Editing a minibinder against YkuV

The starting design was a 93-residue minibinder that set two helices and two loops against a largely loop-built surface of the thiol-disulfide oxidoreductase YkuV from Paenibacillus larvae.

Target sequence: MKNIFQTLRSLECWNGYQADVLENDSEHTFLYFWSVSCGYCKEILPAIQSFYEEMKNQVNVVGVHVPICEEDLDVSGIDKVILSHKIVTPILLDHHHDLFAIFQMGFLPSFVLIHTSEDVVDKHIGYEHVQDWLAHLHSILAPVKSGN

Starting design: NKRRKINRRFAEVVIRIAYDTLSEMPGISEDILERLEALAERVRNYPGVVIDDFQDEEIDLLEEAYEEGERAGAPSSLLMAIQLLIDSALGRN

Structure prediction before any mutation:
Amino acid sequence: MKNIFQTLRSLECWNGYQADVLENDSEHTFLYFWSVSCGYCKEILPAIQSFYEEMKNQVNVVGVHVPICEEDLDVSGIDKVILSHKIVTPILLDHHHDLFAIFQMGFLPSFVLIHTSEDVVDKHIGYEHVQDWLAHLHSILAPVKSGN
Amino acid sequence: NKRRKINRRFAEVVIRIAYDTLSEMPGISEDILERLEALAERVRNYPGVVIDDFQDEEIDLLEEAYEEGERAGAPSSLLMAIQLLIDSALGRN
Repeated sequence: MKNIFQTLRSLECWNGYQADVLENDSEHTFLYFWSVSCGYCKEILPAIQSFYEEMKNQVNVVGVHVPICEEDLDVSGIDKVILSHKIVTPILLDHHHDLFAIFQMGFLPSFVLIHTSEDVVDKHIGYEHVQDWLAHLHSILAPVKSGN
Repeated sequence: NKRRKINRRFAEVVIRIAYDTLSEMPGISEDILERLEALAERVRNYPGVVIDDFQDEEIDLLEEAYEEGERAGAPSSLLMAIQLLIDSALGRN
């Protein structure tokens, strides 16, 4: 039996982040999976950080670094990308794929939206159409407003 | 010299997804499925954190699995995962 939040909380945080990586009590958590060796992952990071700034009161946004090759195991490389791309979300280090494997995606970048019930609400695989998909998530997560 | 050292767990995950998905589809070669199962077992039992000895025949198998999956209508997510593993092993990512 997989337990997404138990696994998530078992992972090491980058730079010894000491607060709960779930920064608020939102019913939803957004995970984005990336690696240092993944060029397309780095291209979508600005969009993810913007989404975080807009939505951080409605969803927990957590990055998950997953290695796909030897380069991805170098902590100094991870530090450099986080700092140079100004990643401001919490980052978990999934060195053994314990979290990533749960979702059976096998590709980077990848994204999942999870409810606190551990239901996977939505997922998106790859770098294509990420902005459109994030806009869709925004419509799901934002408080409902009258459309007149 | 062109081979990258691939994270063992990443390779294991992709190959298992490929085997599980393709084994449920009609018309997939039994030879490919048997070779995928053997590769998954080798990767699962590999003693290191990274695999530095992916062989040409194993890359060829992954390419064959991609082509068979594409022909049989496998999900694009599987095809993308297989391609990422191939590209990573060949130093193309």

The binder's N-terminal loop ran along target residues 67 to 71. K5 and N7 made backbone-to-backbone hydrogen bonds with target E70 and I68, respectively, and R4 and K5 formed salt bridges with target E71 and E70. V50, in another binder loop, also leaned on target E70. From helix 1, R9 met target H96 and H97, F10 met target I68 and H97, V14 touched target G106, and I17 rested on target Q104. Helix 4 laid M80, A81 and L84 over the patch formed by target G106, F107 and I125.

All structures and changes in binding here were computed from modelled interfaces, not measured. Each step made one edit to the baseline, meaning the best design so far, and was compared with it.

1. I17K was predicted to destabilize the complex severely. The isoleucine in helix 1 had rested against target Q104, and with lysine the binder could not be placed reliably, so there were no new contacts to inspect. A charged, flexible side chain may be a poor substitute for a nonpolar one that fits against the glutamine.

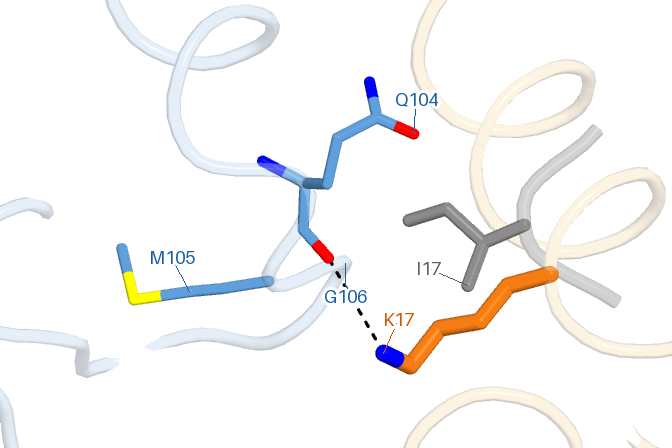
The I17K edit, with the old side chain in gray, the new one in orange, and target Q104, M105 and G106 in blue. These views use one predicted model apiece and draw its polar contacts as dashes; the discussion ignores those that don't recur across predictions.

2. I17L left predicted affinity about where it was. Leucine lay against target Q104 as isoleucine had, which suggests that a nonpolar side chain of this size can do the job with either branching pattern. The baseline kept I17.

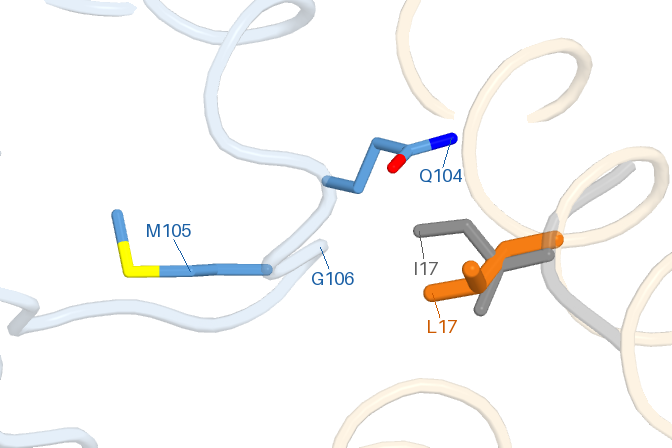
I17L beside target Q104, M105 and G106.

3. L84A, in helix 4, was computed to be strongly unfavorable. Alanine still touched target F107, but a methyl group presumably covers much less of that ring than leucine does. Elsewhere, binder V49 picked up target L73 while R9 lost target H96. Leucine stayed.

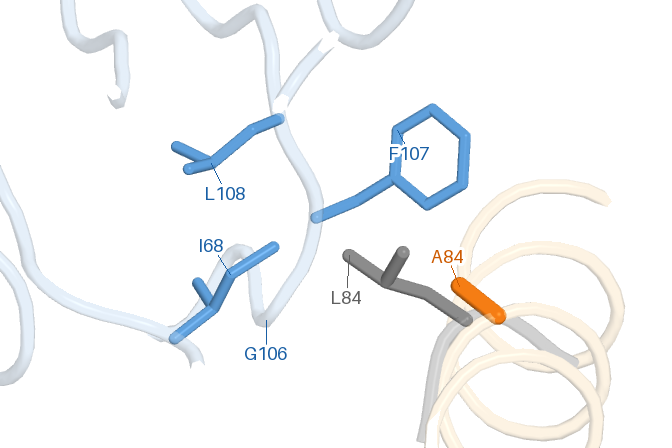
L84A with target I68, G106, F107 and L108.

4. S88R was expected neither to help nor to hurt. The serine in helix 4 had only grazed target I68, whereas arginine reached target S37 and made hydrogen bonds to it, including to its backbone. Binder V49 also met target L73. The cost of ordering and desolvating a long, charged side chain may have offset the new bonds, and the edit was not kept.

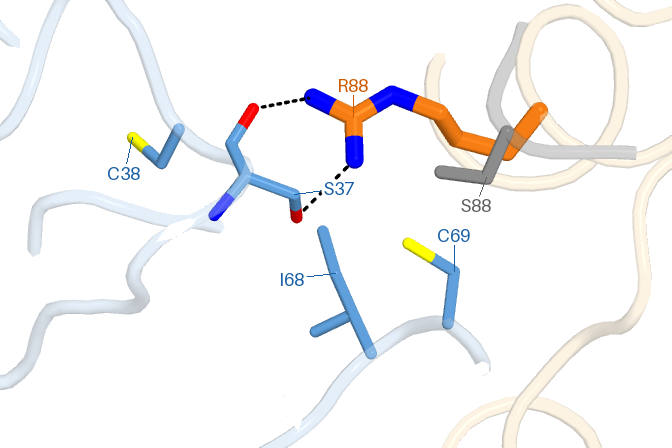
S88R near target S37, C38, I68 and C69.

5. With F10M, predicted affinity fell sharply. The phenyl ring in helix 1 had contacted both I68 and H97 of the target, linking two separate loops. The methionine variant gave no dependable binding arrangement and was dropped. A flexible thioether probably cannot replace the broad, rigid face of a ring here.

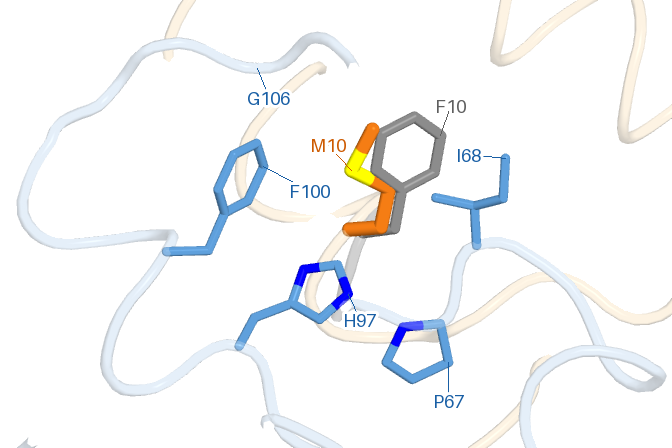
F10M among target P67, I68, H97, F100 and G106.

6. L84S was predicted to impair binding. Serine kept leucine's contact with target F107, and binder V49 and S77 gained target L73 and I125, respectively, but R4 lost its salt bridge to target E71. Reduced nonpolar bulk is a plausible cause for both serine and alanine, although the contacts do not explain why serine suffered less. The baseline was unchanged.

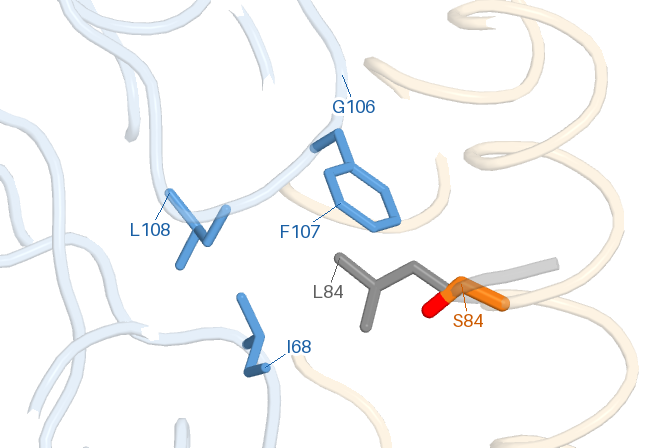
L84S alongside target I68, G106, F107 and L108.

7. F10Y was predicted to improve binding and became the new baseline. Tyrosine sat against target I68 and H97 just as phenylalanine had, preserving the aromatic face that methionine lacked. Its hydroxyl might suit the partly polar surroundings near the histidine, but no new hydrogen bond appeared, so the contacts alone leave the gain unexplained.

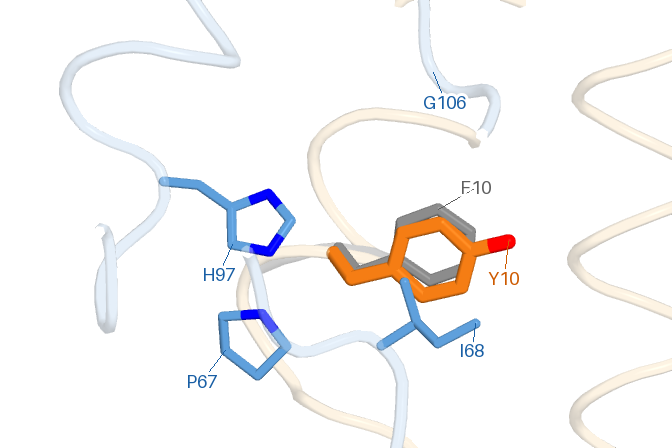
F10Y with target P67, I68, H97 and G106.

8. I17V, made on the Y10 baseline, was expected to hurt badly. The binder shifted, and valine met target F107 where isoleucine had met target Q104. Binder R4, N7 and V14 gained packing on target E71, H97 and F107, respectively, but N7 lost target P67, and both R9 and Y10 came off target H97. Valine may be too short to support helix 1 as isoleucine and leucine did. I17 remained.

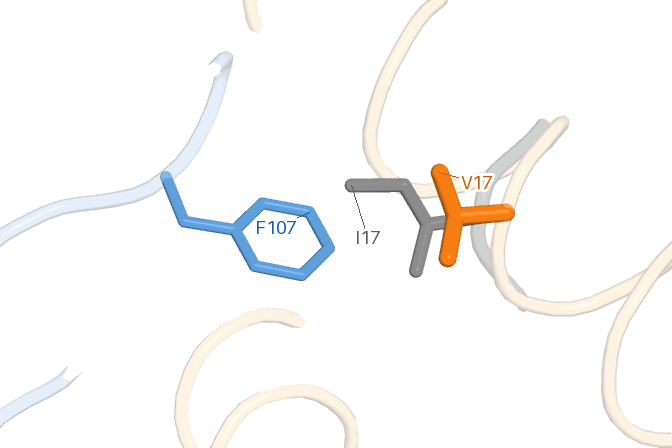
I17V and target F107, with the old binder laid onto the new pose.

9. L84M was computed to be roughly neutral. Methionine kept the contact with target F107 and extended to target I68 and L108, while binder V49 gained target L73. Taken with alanine and serine, this suggests that the site needs a sizeable nonpolar side chain, with methionine's extra reach perhaps balanced by its flexibility. The baseline retained leucine.

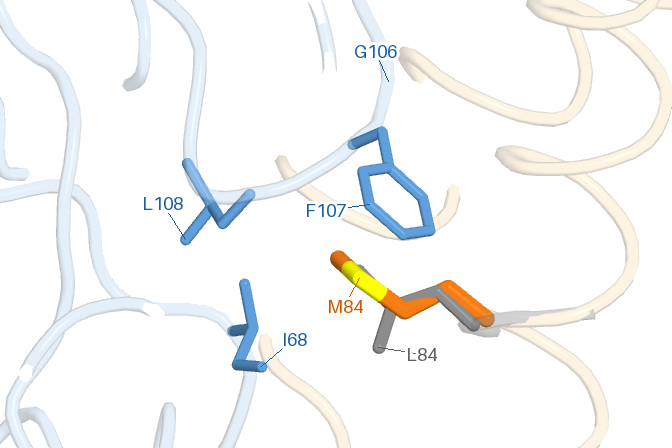
L84M next to target I68, G106, F107 and L108.

10. V50K lowered predicted affinity by a wide margin. Lysine lay against target E70, as the loop valine had, but formed no salt bridge with it, and binder K5 lost its own salt bridge to that glutamate. A longer side chain may have disturbed a closely fitted corner, with the opposite charge bringing no evident reward. The edit was set aside.

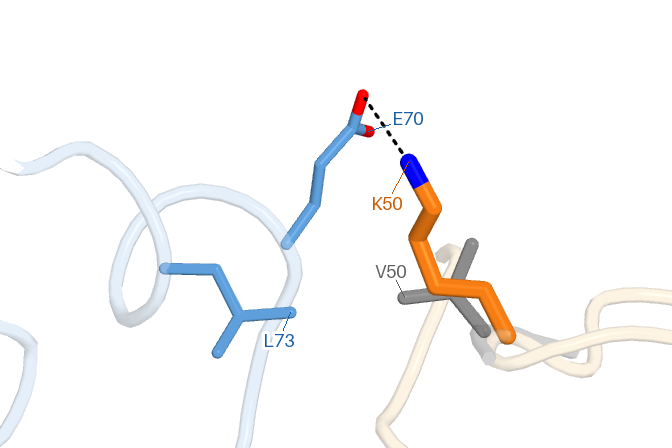
V50K beside target E70 and L73.

11. I6F was predicted to impair binding greatly. The isoleucine had only brushed target I68 and C69, yet with phenylalanine no trustworthy complex emerged. Those light contacts do not account for the result. Position 6 lay between the two binder residues that paired with the target's backbone, so a bulky ring might have distorted that stretch. I6 was retained.

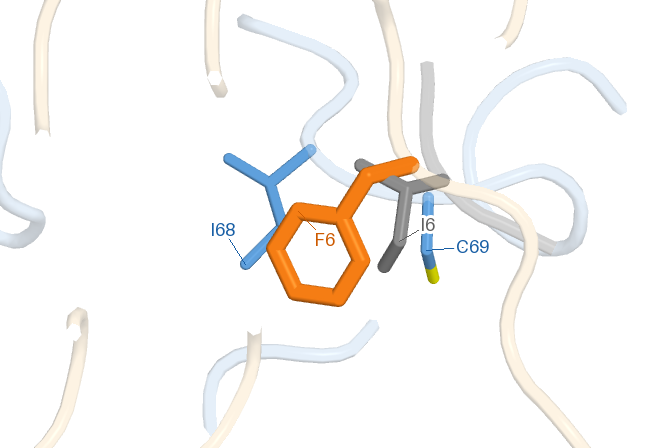
I6F near target I68 and C69.

12. A81L was computed to be highly unfavorable. The alanine in helix 4 had sat directly on target G106, and the leucine variant could not be positioned with any certainty. Glycine lets a helix approach the backbone closely, so there was probably room for a methyl group and little more. Alanine stayed.

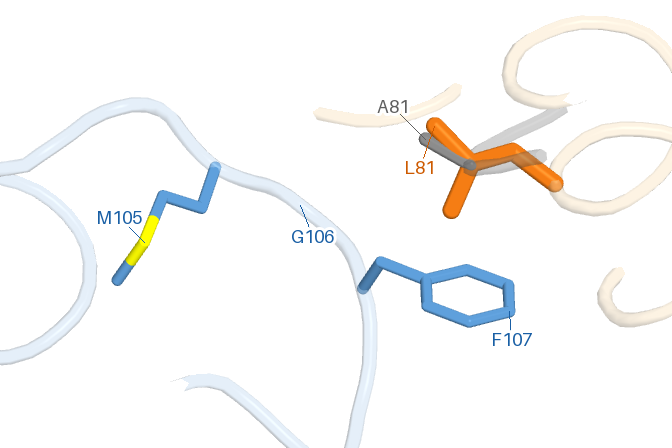
A81L with target M105, G106 and F107.

13. V50L was predicted to destabilize the complex markedly. Leucine kept little of valine's contact with target E70, and the binder moved. K5 lost its salt bridge to target E70, N7 left target P67, and R9 left target H97. New packing of R4 on target E71 and I6 on target C69, plus a hydrogen bond from N7 to target H97, did not compensate. Since both leucine and lysine fared poorly, valine's compact, beta-branched shape seems to matter, and it was kept.

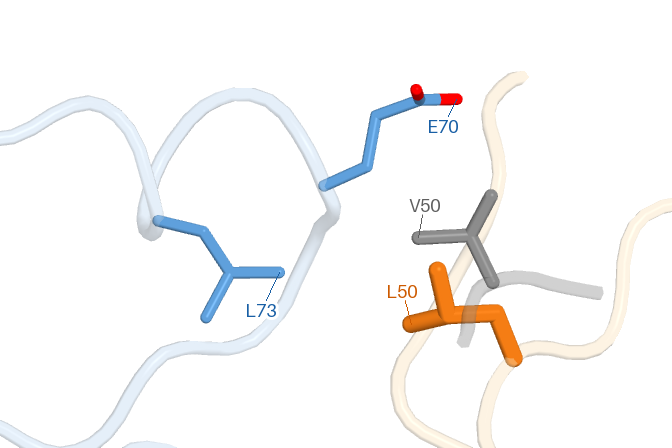
V50L alongside target E70 and L73.

14. With N7P, predicted affinity rose, and the edit joined Y10 in the baseline. Proline has no amide hydrogen, and the backbone hydrogen bond to target I68 disappeared, but the ring kept asparagine's packing on target P67 and I68 and added target C69 and H97. In helix 1, R9 gained a salt bridge to target D98, and Y10 and V13 reached target F100. Proline may have stiffened the loop and seated the helix better. The salt bridge from K5 to target E70 was lost here too, so its loss alone is unlikely to explain the results at position 50.

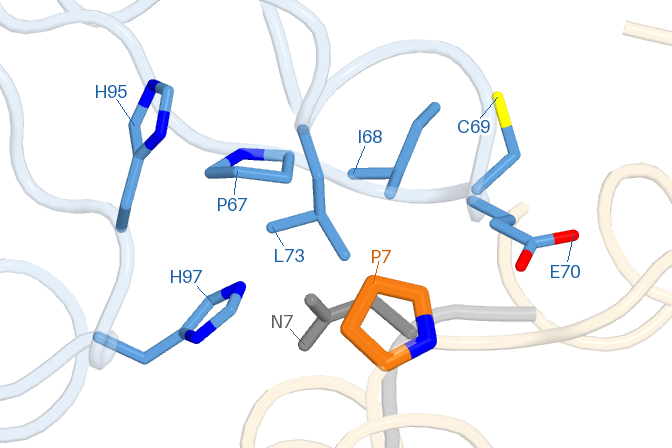
N7P among target P67, I68, C69, E70, L73, H95 and H97.

15. R4K made no appreciable difference to predicted binding. In this baseline the loop arginine lay against target C69, and lysine exchanged that contact for a salt bridge with target E71. Such a bridge near a chain end probably competes with water and adds little, which would make this an even trade. R4 stayed.

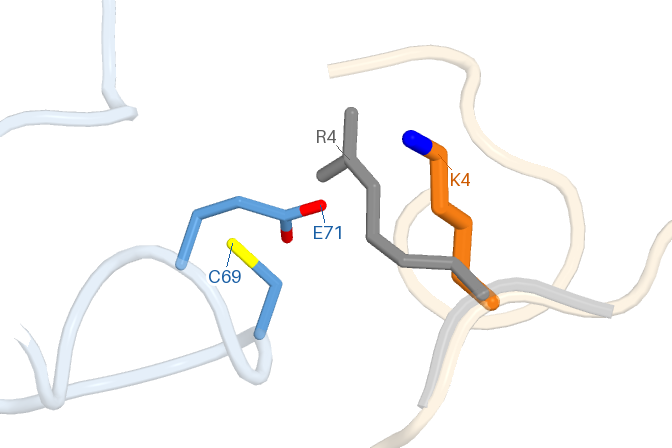
R4K with target C69 and E71.

16. P7V was expected to hurt. Valine restored the backbone hydrogen bond to target I68 and kept target P67, I68 and C69 as packing partners, but touched target L73 in place of H97. Binder Y10 gained a hydrogen bond to the backbone of target G106, D20 gained one to target Q104, and V49 met target L73. Against that, Y10, M80 and A81 lost target H97, I125 and G106, respectively. The added hydrogen bonds apparently could not replace the seating that proline gave, and proline remained.

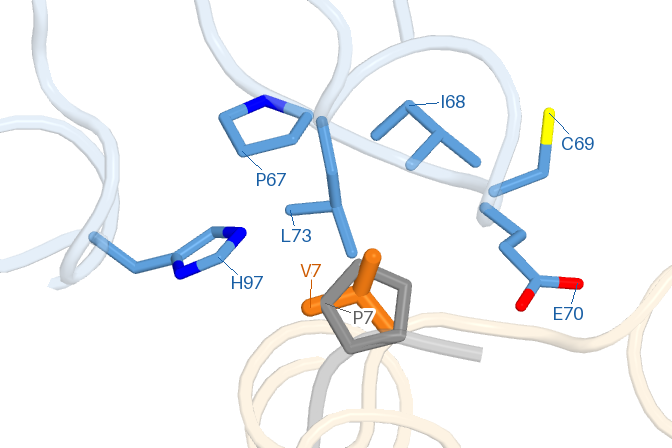
P7V beside target P67, I68, C69, E70, L73 and H97.

17. P7L sent predicted affinity down steeply. Like valine, leucine regained the backbone bond to target I68 and swapped target H97 for L73, and the same hydrogen bonds appeared at binder Y10 and D20. S77 replaced M80 on target I125, while K5 stopped packing against target E70 and V13 left target F100. A larger side chain without proline's constraint may have unsettled both the loop and helix 1. The baseline kept P7.

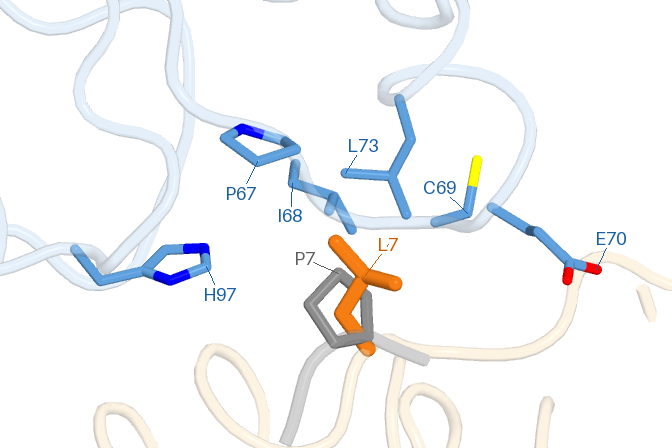
P7L with target P67, I68, C69, E70, L73 and H97.

18. V49L was computed to have essentially no effect. The loop valine had only skimmed target L73, and leucine made no consistent contact with the target. Unlike its neighbor V50, this position appears peripheral enough to tolerate the extra carbon. The edit was not carried forward.

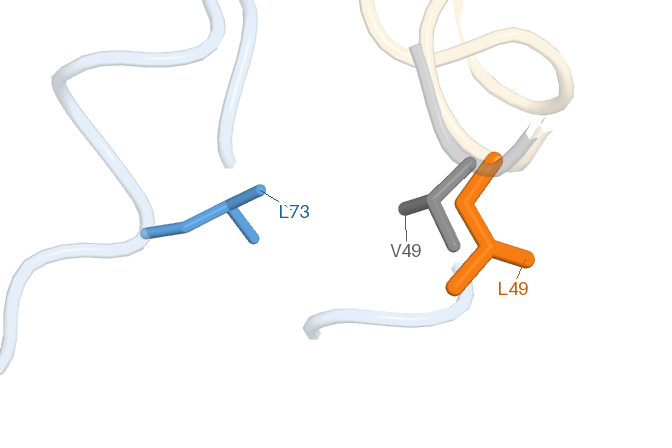
V49L and target L73.

The best design overall was the one reached at step 14, carrying F10Y and N7P. It was predicted to bind far better than the start, and its interface was modelled with confidence.

Final design: NKRRKIPRRYAEVVIRIAYDTLSEMPGISEDILERLEALAERVRNYPGVVIDDFQDEEIDLLEEAYEEGERAGAPSSLLMAIQLLIDSALGRN

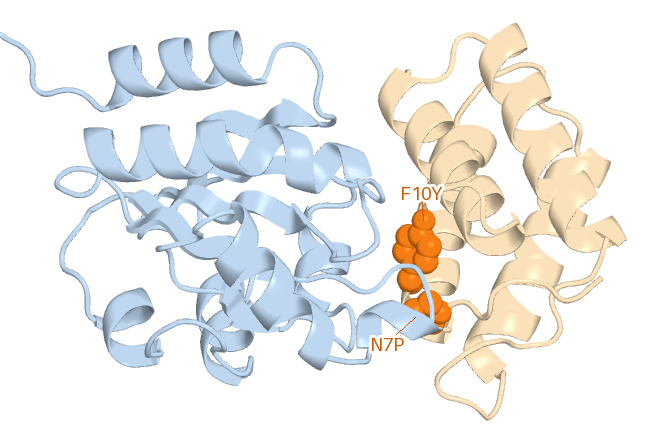
The whole final complex, with the target in pale blue, the binder in pale orange, and the side chains changed by N7P and F10Y as orange spheres.

Against this target, the predictions favor a binder that fits closely across the loops carrying target I68, H97 and F107. They prefer proline at binder position 7, against target P67, I68, C69 and H97, and an aromatic ring at position 10, where tyrosine was the best tried and lay on target I68, H97 and F100. Around these, the final model paired K5's backbone with target E70, bridged R9 to target D98, set V13 on target F100 and A101, and laid M80 on target F107 and I125, though none of those binder positions was edited.

Elsewhere the predictions favor nonpolar side chains of matched size: isoleucine or leucine at 17 against target Q104, valine at 50 against target E70, alanine at 81 over target G106, and leucine or methionine at 84 against target I68, F107 and L108. They argue against lysine at 17 or 50, shortening 17 or 84, enlarging 6, 50 or 81, and giving up the ring at 7 or 10. Positions 4, 49 and 88 tolerated the edits tried without benefiting. On this surface, an added hydrogen bond or salt bridge was a poorer guide to predicted affinity than the shape of the side chain.